Biochemist: A leucine sits out in one of the target's loops, with binder side chains gathered around it. The target is a DUF4595 domain-containing protein from Prevotellaceae, possibly just one domain: MKINRVFFTIIMLWYANCSFAQSFHDMLLENVKGSVKSITYKRSEGSEYVTFAKDGKIGKKDIFSPVYNKDGYLIKCKSLLLGHIGETTFIYKNNNVEISRTEIGGGLFTIHYIYNTDGTVYQEVQSLEKGNIKQTAIYTFKYHKFDSHGNWNTRTVYCGENSFFDHRVMTYWK

The starting design is a 68-residue minibinder: MPAYYFLLNMPKKIRKFIILLEKYIIAYLELKKKGFSEEEIDEKLRKRFGDKFDELRDTARKVLRESQ

Predicted starting complex, target first:
């Protein structure tokens, strides 16, 4: 009994002195899982690079002034988007991005994410609203190749009569 | 890049300019953060962006003013 009281007190002191590492959930923004270190998007106009620190914090040059909630979810930032700088907000559901909204040039750009059962993005419903005008585009994704960590490398993006090939490569910690 | 596919649906000339403008703005903000003067930034960006510099600078100034 007395040994158990001292042991319990020591355990409580250890918990009180434990440092809680802040974990960031920024990999959700790029729809990747695992210990991702970097992403290279192979684009015809030049490659786009995204990095993640070991704690999950994103390094992306078009995102500024990030605001995180207490659980490490990015809820607000300044974004460079369509040649404008505006404020972006994020709403999460089921540990994925559900909606992003960006104020740009007096209008509102909205993305609603719809997911496949495997966690990949099935569709992005994108809209741009300004005044009485609203334009909506639906992007549907079909995936072709996945890497050994279950992250897609290649997909086709369909929108109306158009399609685009999308190619990315990830590196991982360890 | 949440808007990348939206850009791909634009006319090629407009898409290329927007992509170049965003690269310019990113470079400007990085140099500003490092503490370079506006004159030093202009010199560096003129070398990087060449004959597009004047148009990019004028457009970027409008974008940055509107974001404040």
């Amino acid at each position: 009994m007395k040994i158990n009281r001292v042991f319990f007190t020591i355990i409580m002191l250890w918990y009180a002195n434990c440092s809680f590492a802040q974990s960031f959930h920024d990999m959700l923004l790029e729809n990747v899982k695992g210990s991702v270190k970097s992403i290279t998007y192979k684009r015809s106009e030049g490659s786009e690079y995204v990095t993640f620190a070991k704690d999950g914090k994103i390094g992306k040059k078009d995102i500024f002034s990030p605001v995180y909630n207490k659980d490490g979810y990015l809820i607000k930032c300044k974004s460079l988007l369509l040649g404008h700088i505006g404020e972006t907000t994020f709403i999460y559901k089921n540990n994925n991005v559900e909606i992003s909204r960006t104020e740009i040039g007096g209008g509102l750009f909205t993305i609603h994410y719809i997911y496949n059962t495997d966690g990949t993005v099935y569709q992005e419903v994108q809209s741009l609203e300004k005044g009485n005008i609203k334009q909506t585009a639906i992007y549907t994704f079909k995936y072709h190749k996945f890497d050994s960590h279950g992250n897609w490398n290649t997909r086709t993006v369909y929108c109306g009569e158009n399609s685009f090939f999308d190619h990315r490569v990830m590196t991982y910690w360890k | 890049m949440p808007a990348y596919y939206f850009l791909l649906n634009m006319p090629k000339k407009i898409r290329k300019f927007i992509i170049l403008l965003e690269k310019y703005i990113i470079a400007y903000l990085e140099l500003k953060k490092k503490g370079f003067s506006e004159e030093e930034i202009d010199e560096k960006l003129r070398k990087r962006f060449g004959d597009k510099f004047d148009e990019l600078r004028d457009t970027a100034r409008k974008v940055l003013r509107e974001s404040q």

Structural biologist: That leucine is target L82. Every structure and binding effect here is computed, not measured.

Biochemist: Tell me whether M1→F/F6→N in the binder affects binding.

Structural biologist: It seems to: predicted binding weakens. At the N-terminus, F1 nestles against target I63 and F90, which methionine didn't reach. But in helix 1, N6 trades the ring's contacts with target L82, F109 and L128 for a hydrogen bond to Y139, probably a poor exchange. The starting design remains the current lead.

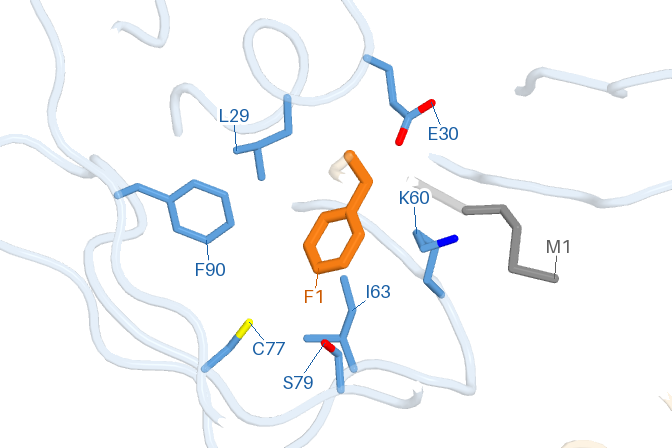
M1→F near target L29, I63 and F90, with the old binder overlaid on the new pose, the old side chain gray, the new orange and target residues blue. In every panel, a dashed line is a polar contact in that particular model; some don't hold up in repeat predictions, and the text doesn't count them.

Biochemist: Relative to the current lead, would P2→S raise or lower binding?

Structural biologist: Raise it, the prediction says. Serine gives up proline's hold on target I111 and Q126, but binder M1 gains a backbone hydrogen bond with target L29. Perhaps a more flexible terminal loop settles better. This becomes the current lead.

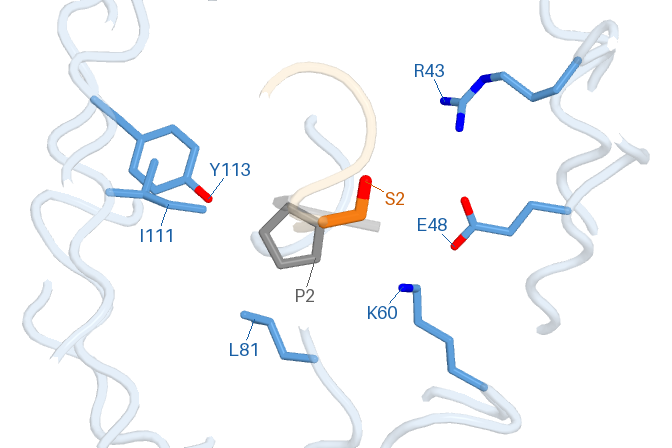
P2→S with target R43, L81 and I111.

Biochemist: Would the L64→R variant lose grip?

Structural biologist: Yes, its predicted grip loosens greatly. In helix 4, leucine only grazes target I85, and arginine finds no stable partner. Binder V63 and S67 also lose I85, so the swap may displace the helix.

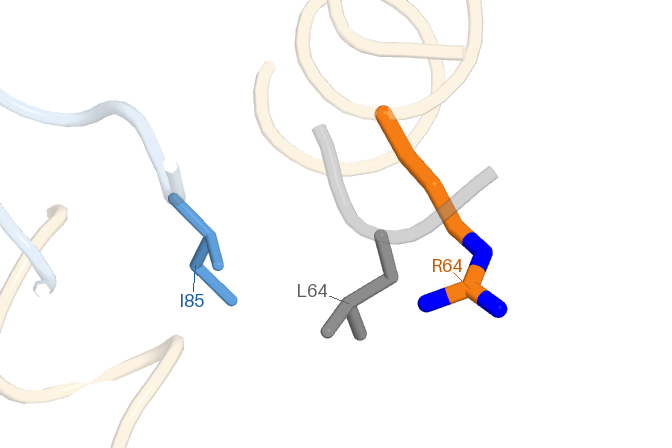
L64→R with target I85.

Biochemist: With Y5→Q/L21→G, is binding tightened or loosened?

Structural biologist: Loosened sharply, by the look of the prediction. In helix 1, Q5 retains target Y139 and F141 but loses V157 and the hydrogen bonds to R155 and D166. Glycine leaves target G83 behind and may destabilize helix 2. Either swap could be responsible.

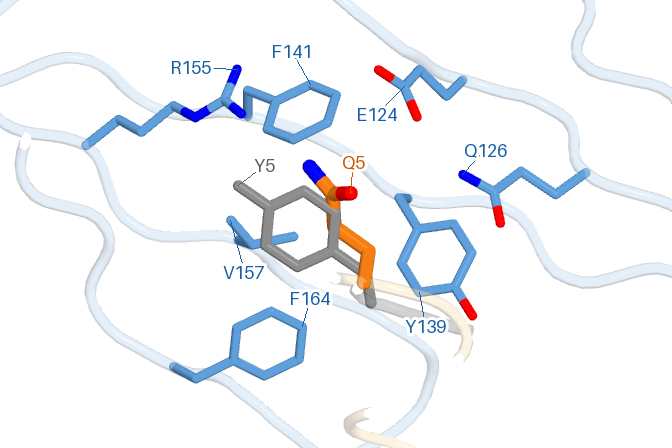
Y5→Q with target Y139, F141, R155 and V157.

Biochemist: What does L21→Q/L64→Y do to the strength of the complex?

Structural biologist: Weakens it, as modelled. Q21 only skims target G83, where leucine rested, and Y64 makes no lasting contact. Both leucines might also support the binder's fold.

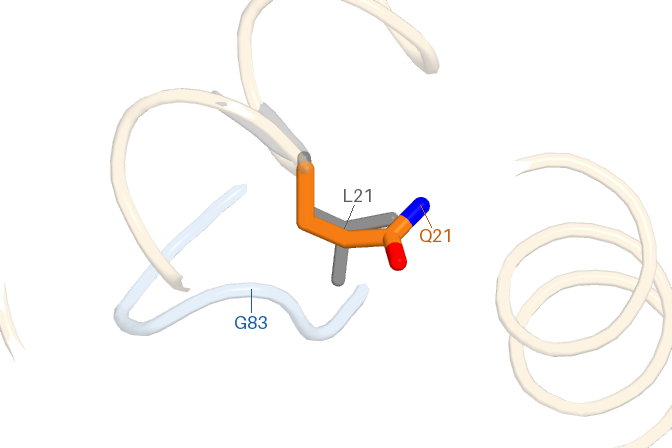
L21→Q with target G83.

Biochemist: Tell me whether A3→I/I19→V affects binding.

Structural biologist: It seems to: predicted binding falls steeply. In the terminal loop, I3 meets target L81, L82 and F109 just as alanine does, while the shorter V19 in helix 2 loses target E45. Binder M1's backbone bond also goes, so isoleucine may crowd the loop.

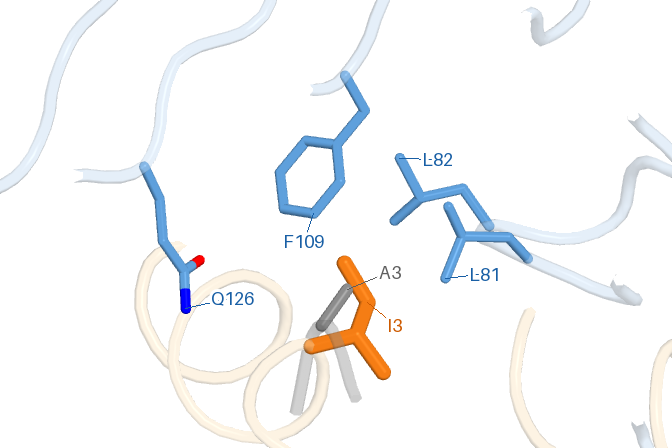
A3→I with target L81, L82 and F109.

Biochemist: Would L8→I raise or lower binding?

Structural biologist: Lower it, going by the prediction. Both side chains lean on target F164, so the contacts offer no explanation. Branching near the backbone may suit helix 1 less well.

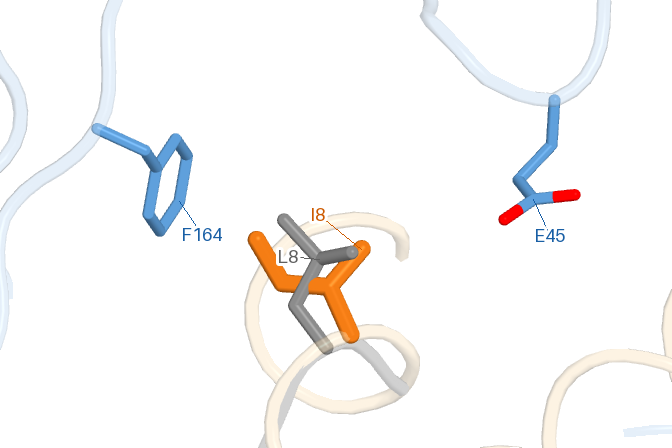
L8→I with target E45 and F164.

Biochemist: Would the F6→V/I19→H variant lose grip?

Structural biologist: Yes, a great deal, in the model. Valine keeps target L82 and F109 but falls short of Q126 and L128. H19 stays against target E45 and adds a hydrogen bond to its backbone. I suspect the lost ring, though the swaps aren't separated.

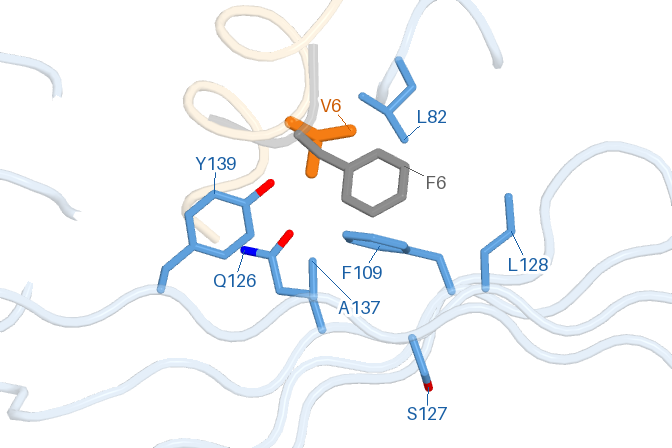
F6→V with target L82, F109, Q126 and L128.

Biochemist: With I19→R/S67→N, is binding tightened or loosened?

Structural biologist: Loosened, as computed. R19 replaces packing against target E45 with a salt bridge, and N67 in helix 4 touches target I85 as serine does. An exposed charge pair may gain little over contact with water, but the cause is unclear.

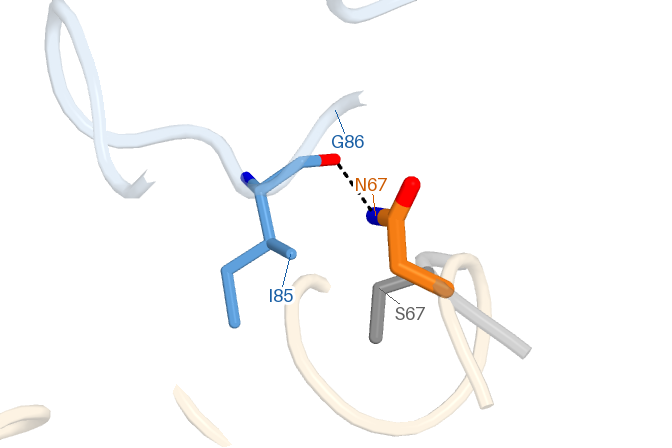
S67→N with target I85 and G86.

Biochemist: What does F6→W do to the strength of the complex?

Structural biologist: Nothing notable is predicted. Tryptophan keeps phenylalanine's partners and extends to target S127, Q135 and A137. The patch apparently accepts a larger ring without rewarding it, so F6 stays.

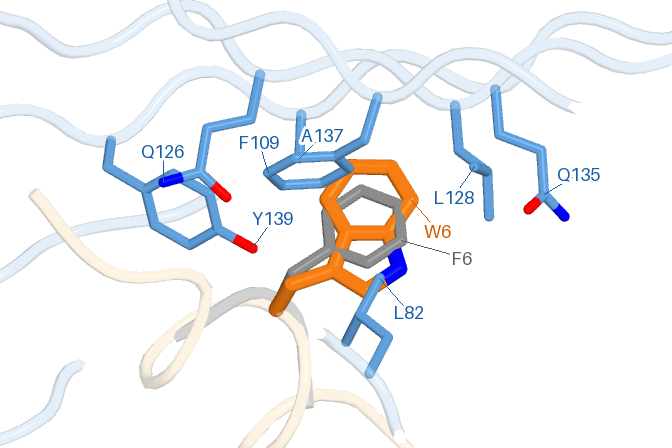
F6→W with target F109, L128, Q135 and A137.

Biochemist: Tell me whether I26→L affects binding.

Structural biologist: It doesn't appear to in the model. Either isomer in helix 2 lies against target K61 and L80. Binder E30 loses its salt bridge to K61, suggesting that pair adds little. The current lead keeps I26.

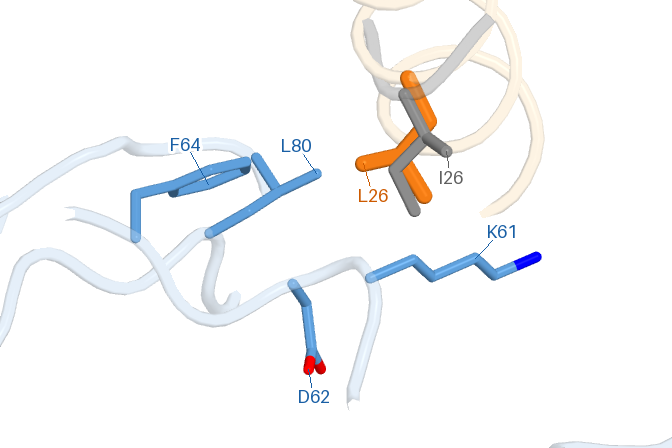
I26→L with target K61 and L80.

Biochemist: Would Y4→F/N9→H raise or lower binding?

Structural biologist: Neither; predicted binding is about the same. Both swaps preserve helix 1 contacts: F4 still lies against target R43, now touching E45 too, and H9 hydrogen-bonds to target Y139 like asparagine. Neither is kept.

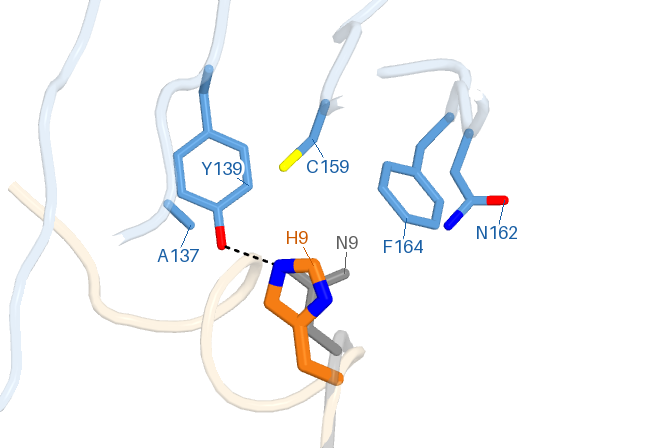
N9→H with target Y139, N162 and F164.

Biochemist: Would the Y5→F variant lose grip?

Structural biologist: No, its expected grip stays about the same. Removing the hydroxyl costs the hydrogen bonds to target R155 and D166, but the ring remains against Y139, F141 and V157. That suggests the ring does most of the work. Y5 stays.

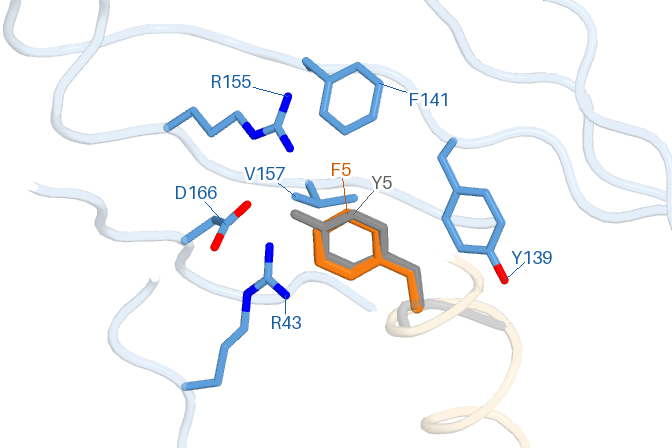
Y5→F with target Y139, F141, R155 and D166.

Biochemist: With Y5→Q/F6→M, is binding tightened or loosened?

Structural biologist: Loosened, the model suggests. Q5 again loses target V157, R155 and D166, while M6 loses target Q126 and L128. Flexible chains probably cover these surfaces less well than rings do.

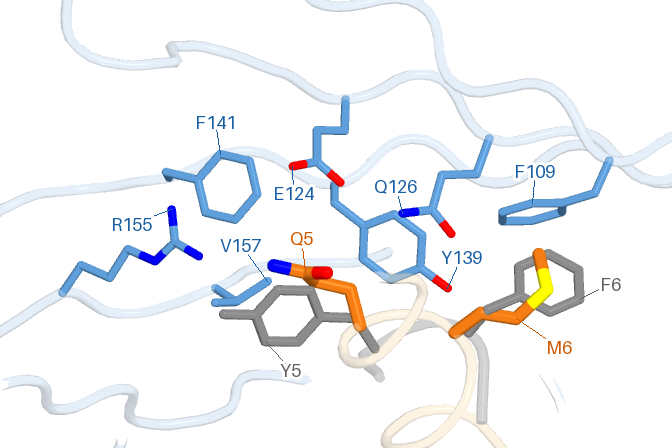
Y5→Q/F6→M with target F109, Q126, Y139, F141 and V157.

Biochemist: What does A3→R/L29→I do to the strength of the complex?

Structural biologist: Weakens it greatly, as predicted. R3 loses target L82 and brings positive charge near target K60, and binder Y5 slips from target F141 and R155. In helix 2, I29 keeps leucine's contact with target F64. Bulk and repulsion at position 3 are plausible causes, though unproven.

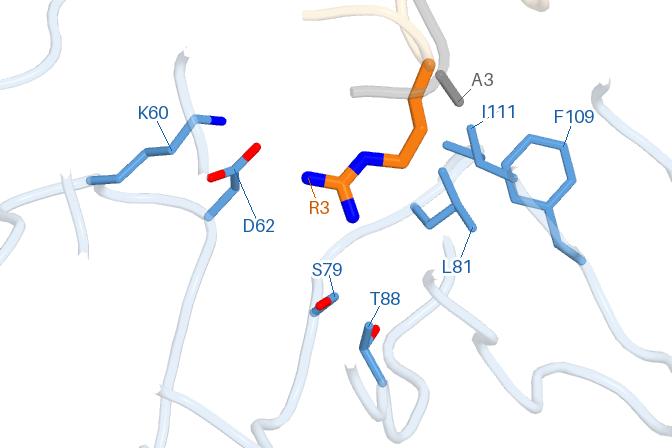
A3→R with target K60, L81 and F109.

Biochemist: Tell me whether N9→Q/V63→R affects binding.

Structural biologist: It seems to: predicted binding improves. The longer Q9 keeps the hydrogen bond to target Y139 and adds packing against it and F164. In helix 4, R63 gives up valine's contact with target I85 but hydrogen-bonds to H84 and the G83 backbone, while binder L64 settles onto I85. Either swap may help, and both enter the current lead.

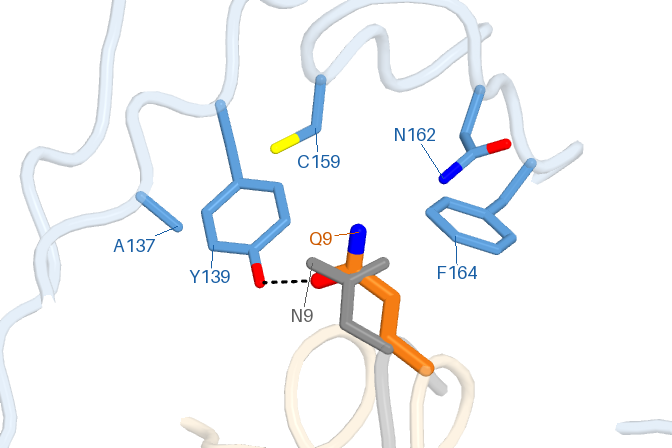
N9→Q with target Y139, N162 and F164.

Biochemist: Would I18→A/E22→M raise or lower binding?

Structural biologist: Lower it greatly, in the model. In helix 2, A18 hardly reaches target L82, which isoleucine covers. M22 fits against the same target loop but cannot replace glutamate's hydrogen bonds to the L82 and G83 backbone. Both losses could matter.

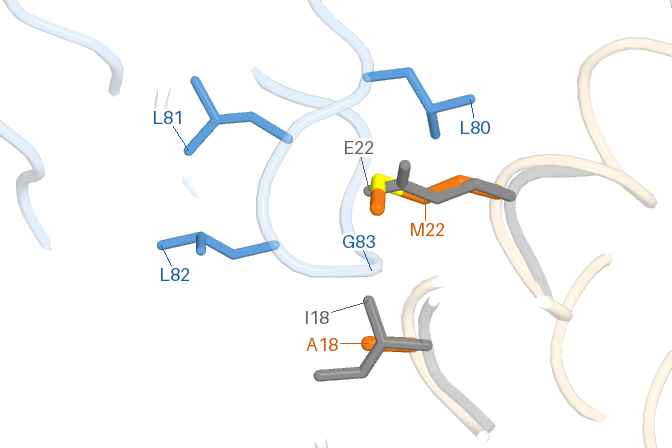
I18→A/E22→M with target L80, L81, L82 and G83.

Biochemist: Which design comes out best?

Structural biologist: The one carrying P2→S/N9→Q/V63→R. It has a confidently modelled interface and is predicted to bind far better than the start: MSAYYFLLQMPKKIRKFIILLEKYIIAYLELKKKGFSEEEIDEKLRKRFGDKFDELRDTARKRLRESQ

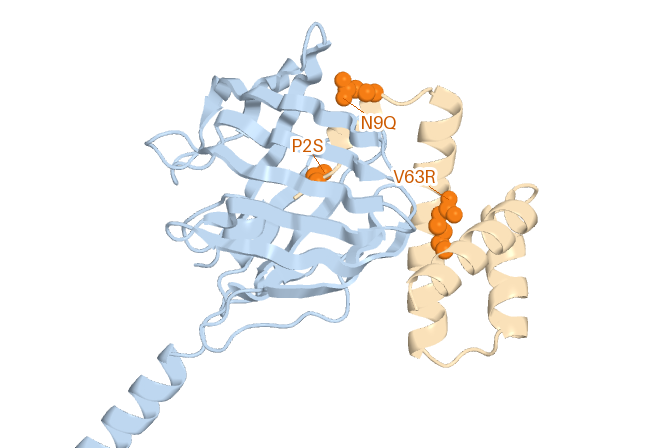
The final complex, with the target pale blue, the binder pale orange and the side chains that differ from the start as orange spheres.

Biochemist: So what does this target want from a binder?

Structural biologist: The predictions favor aromatic rings at binder position 5, against target Y139, F141 and V157, and at position 6, against target F109 and L128. They prefer serine to proline at 2, and leucine to isoleucine at 8, beside target F164.

Around target L82, the favored design has a small A3, hydrophobic I18 and L21, and E22 accepting hydrogen bonds from the loop's backbone. It keeps I19 beside target E45 and L64 beside target I85, and pairs Q9 with R63 to reach target Y139 and H84. Much of this rests on paired swaps, so individual roles remain inferences.

The predictions argue against removing either ring, putting bulk or positive charge at 3, trimming the helix 2 side chains that face the target, or placing arginine at 64.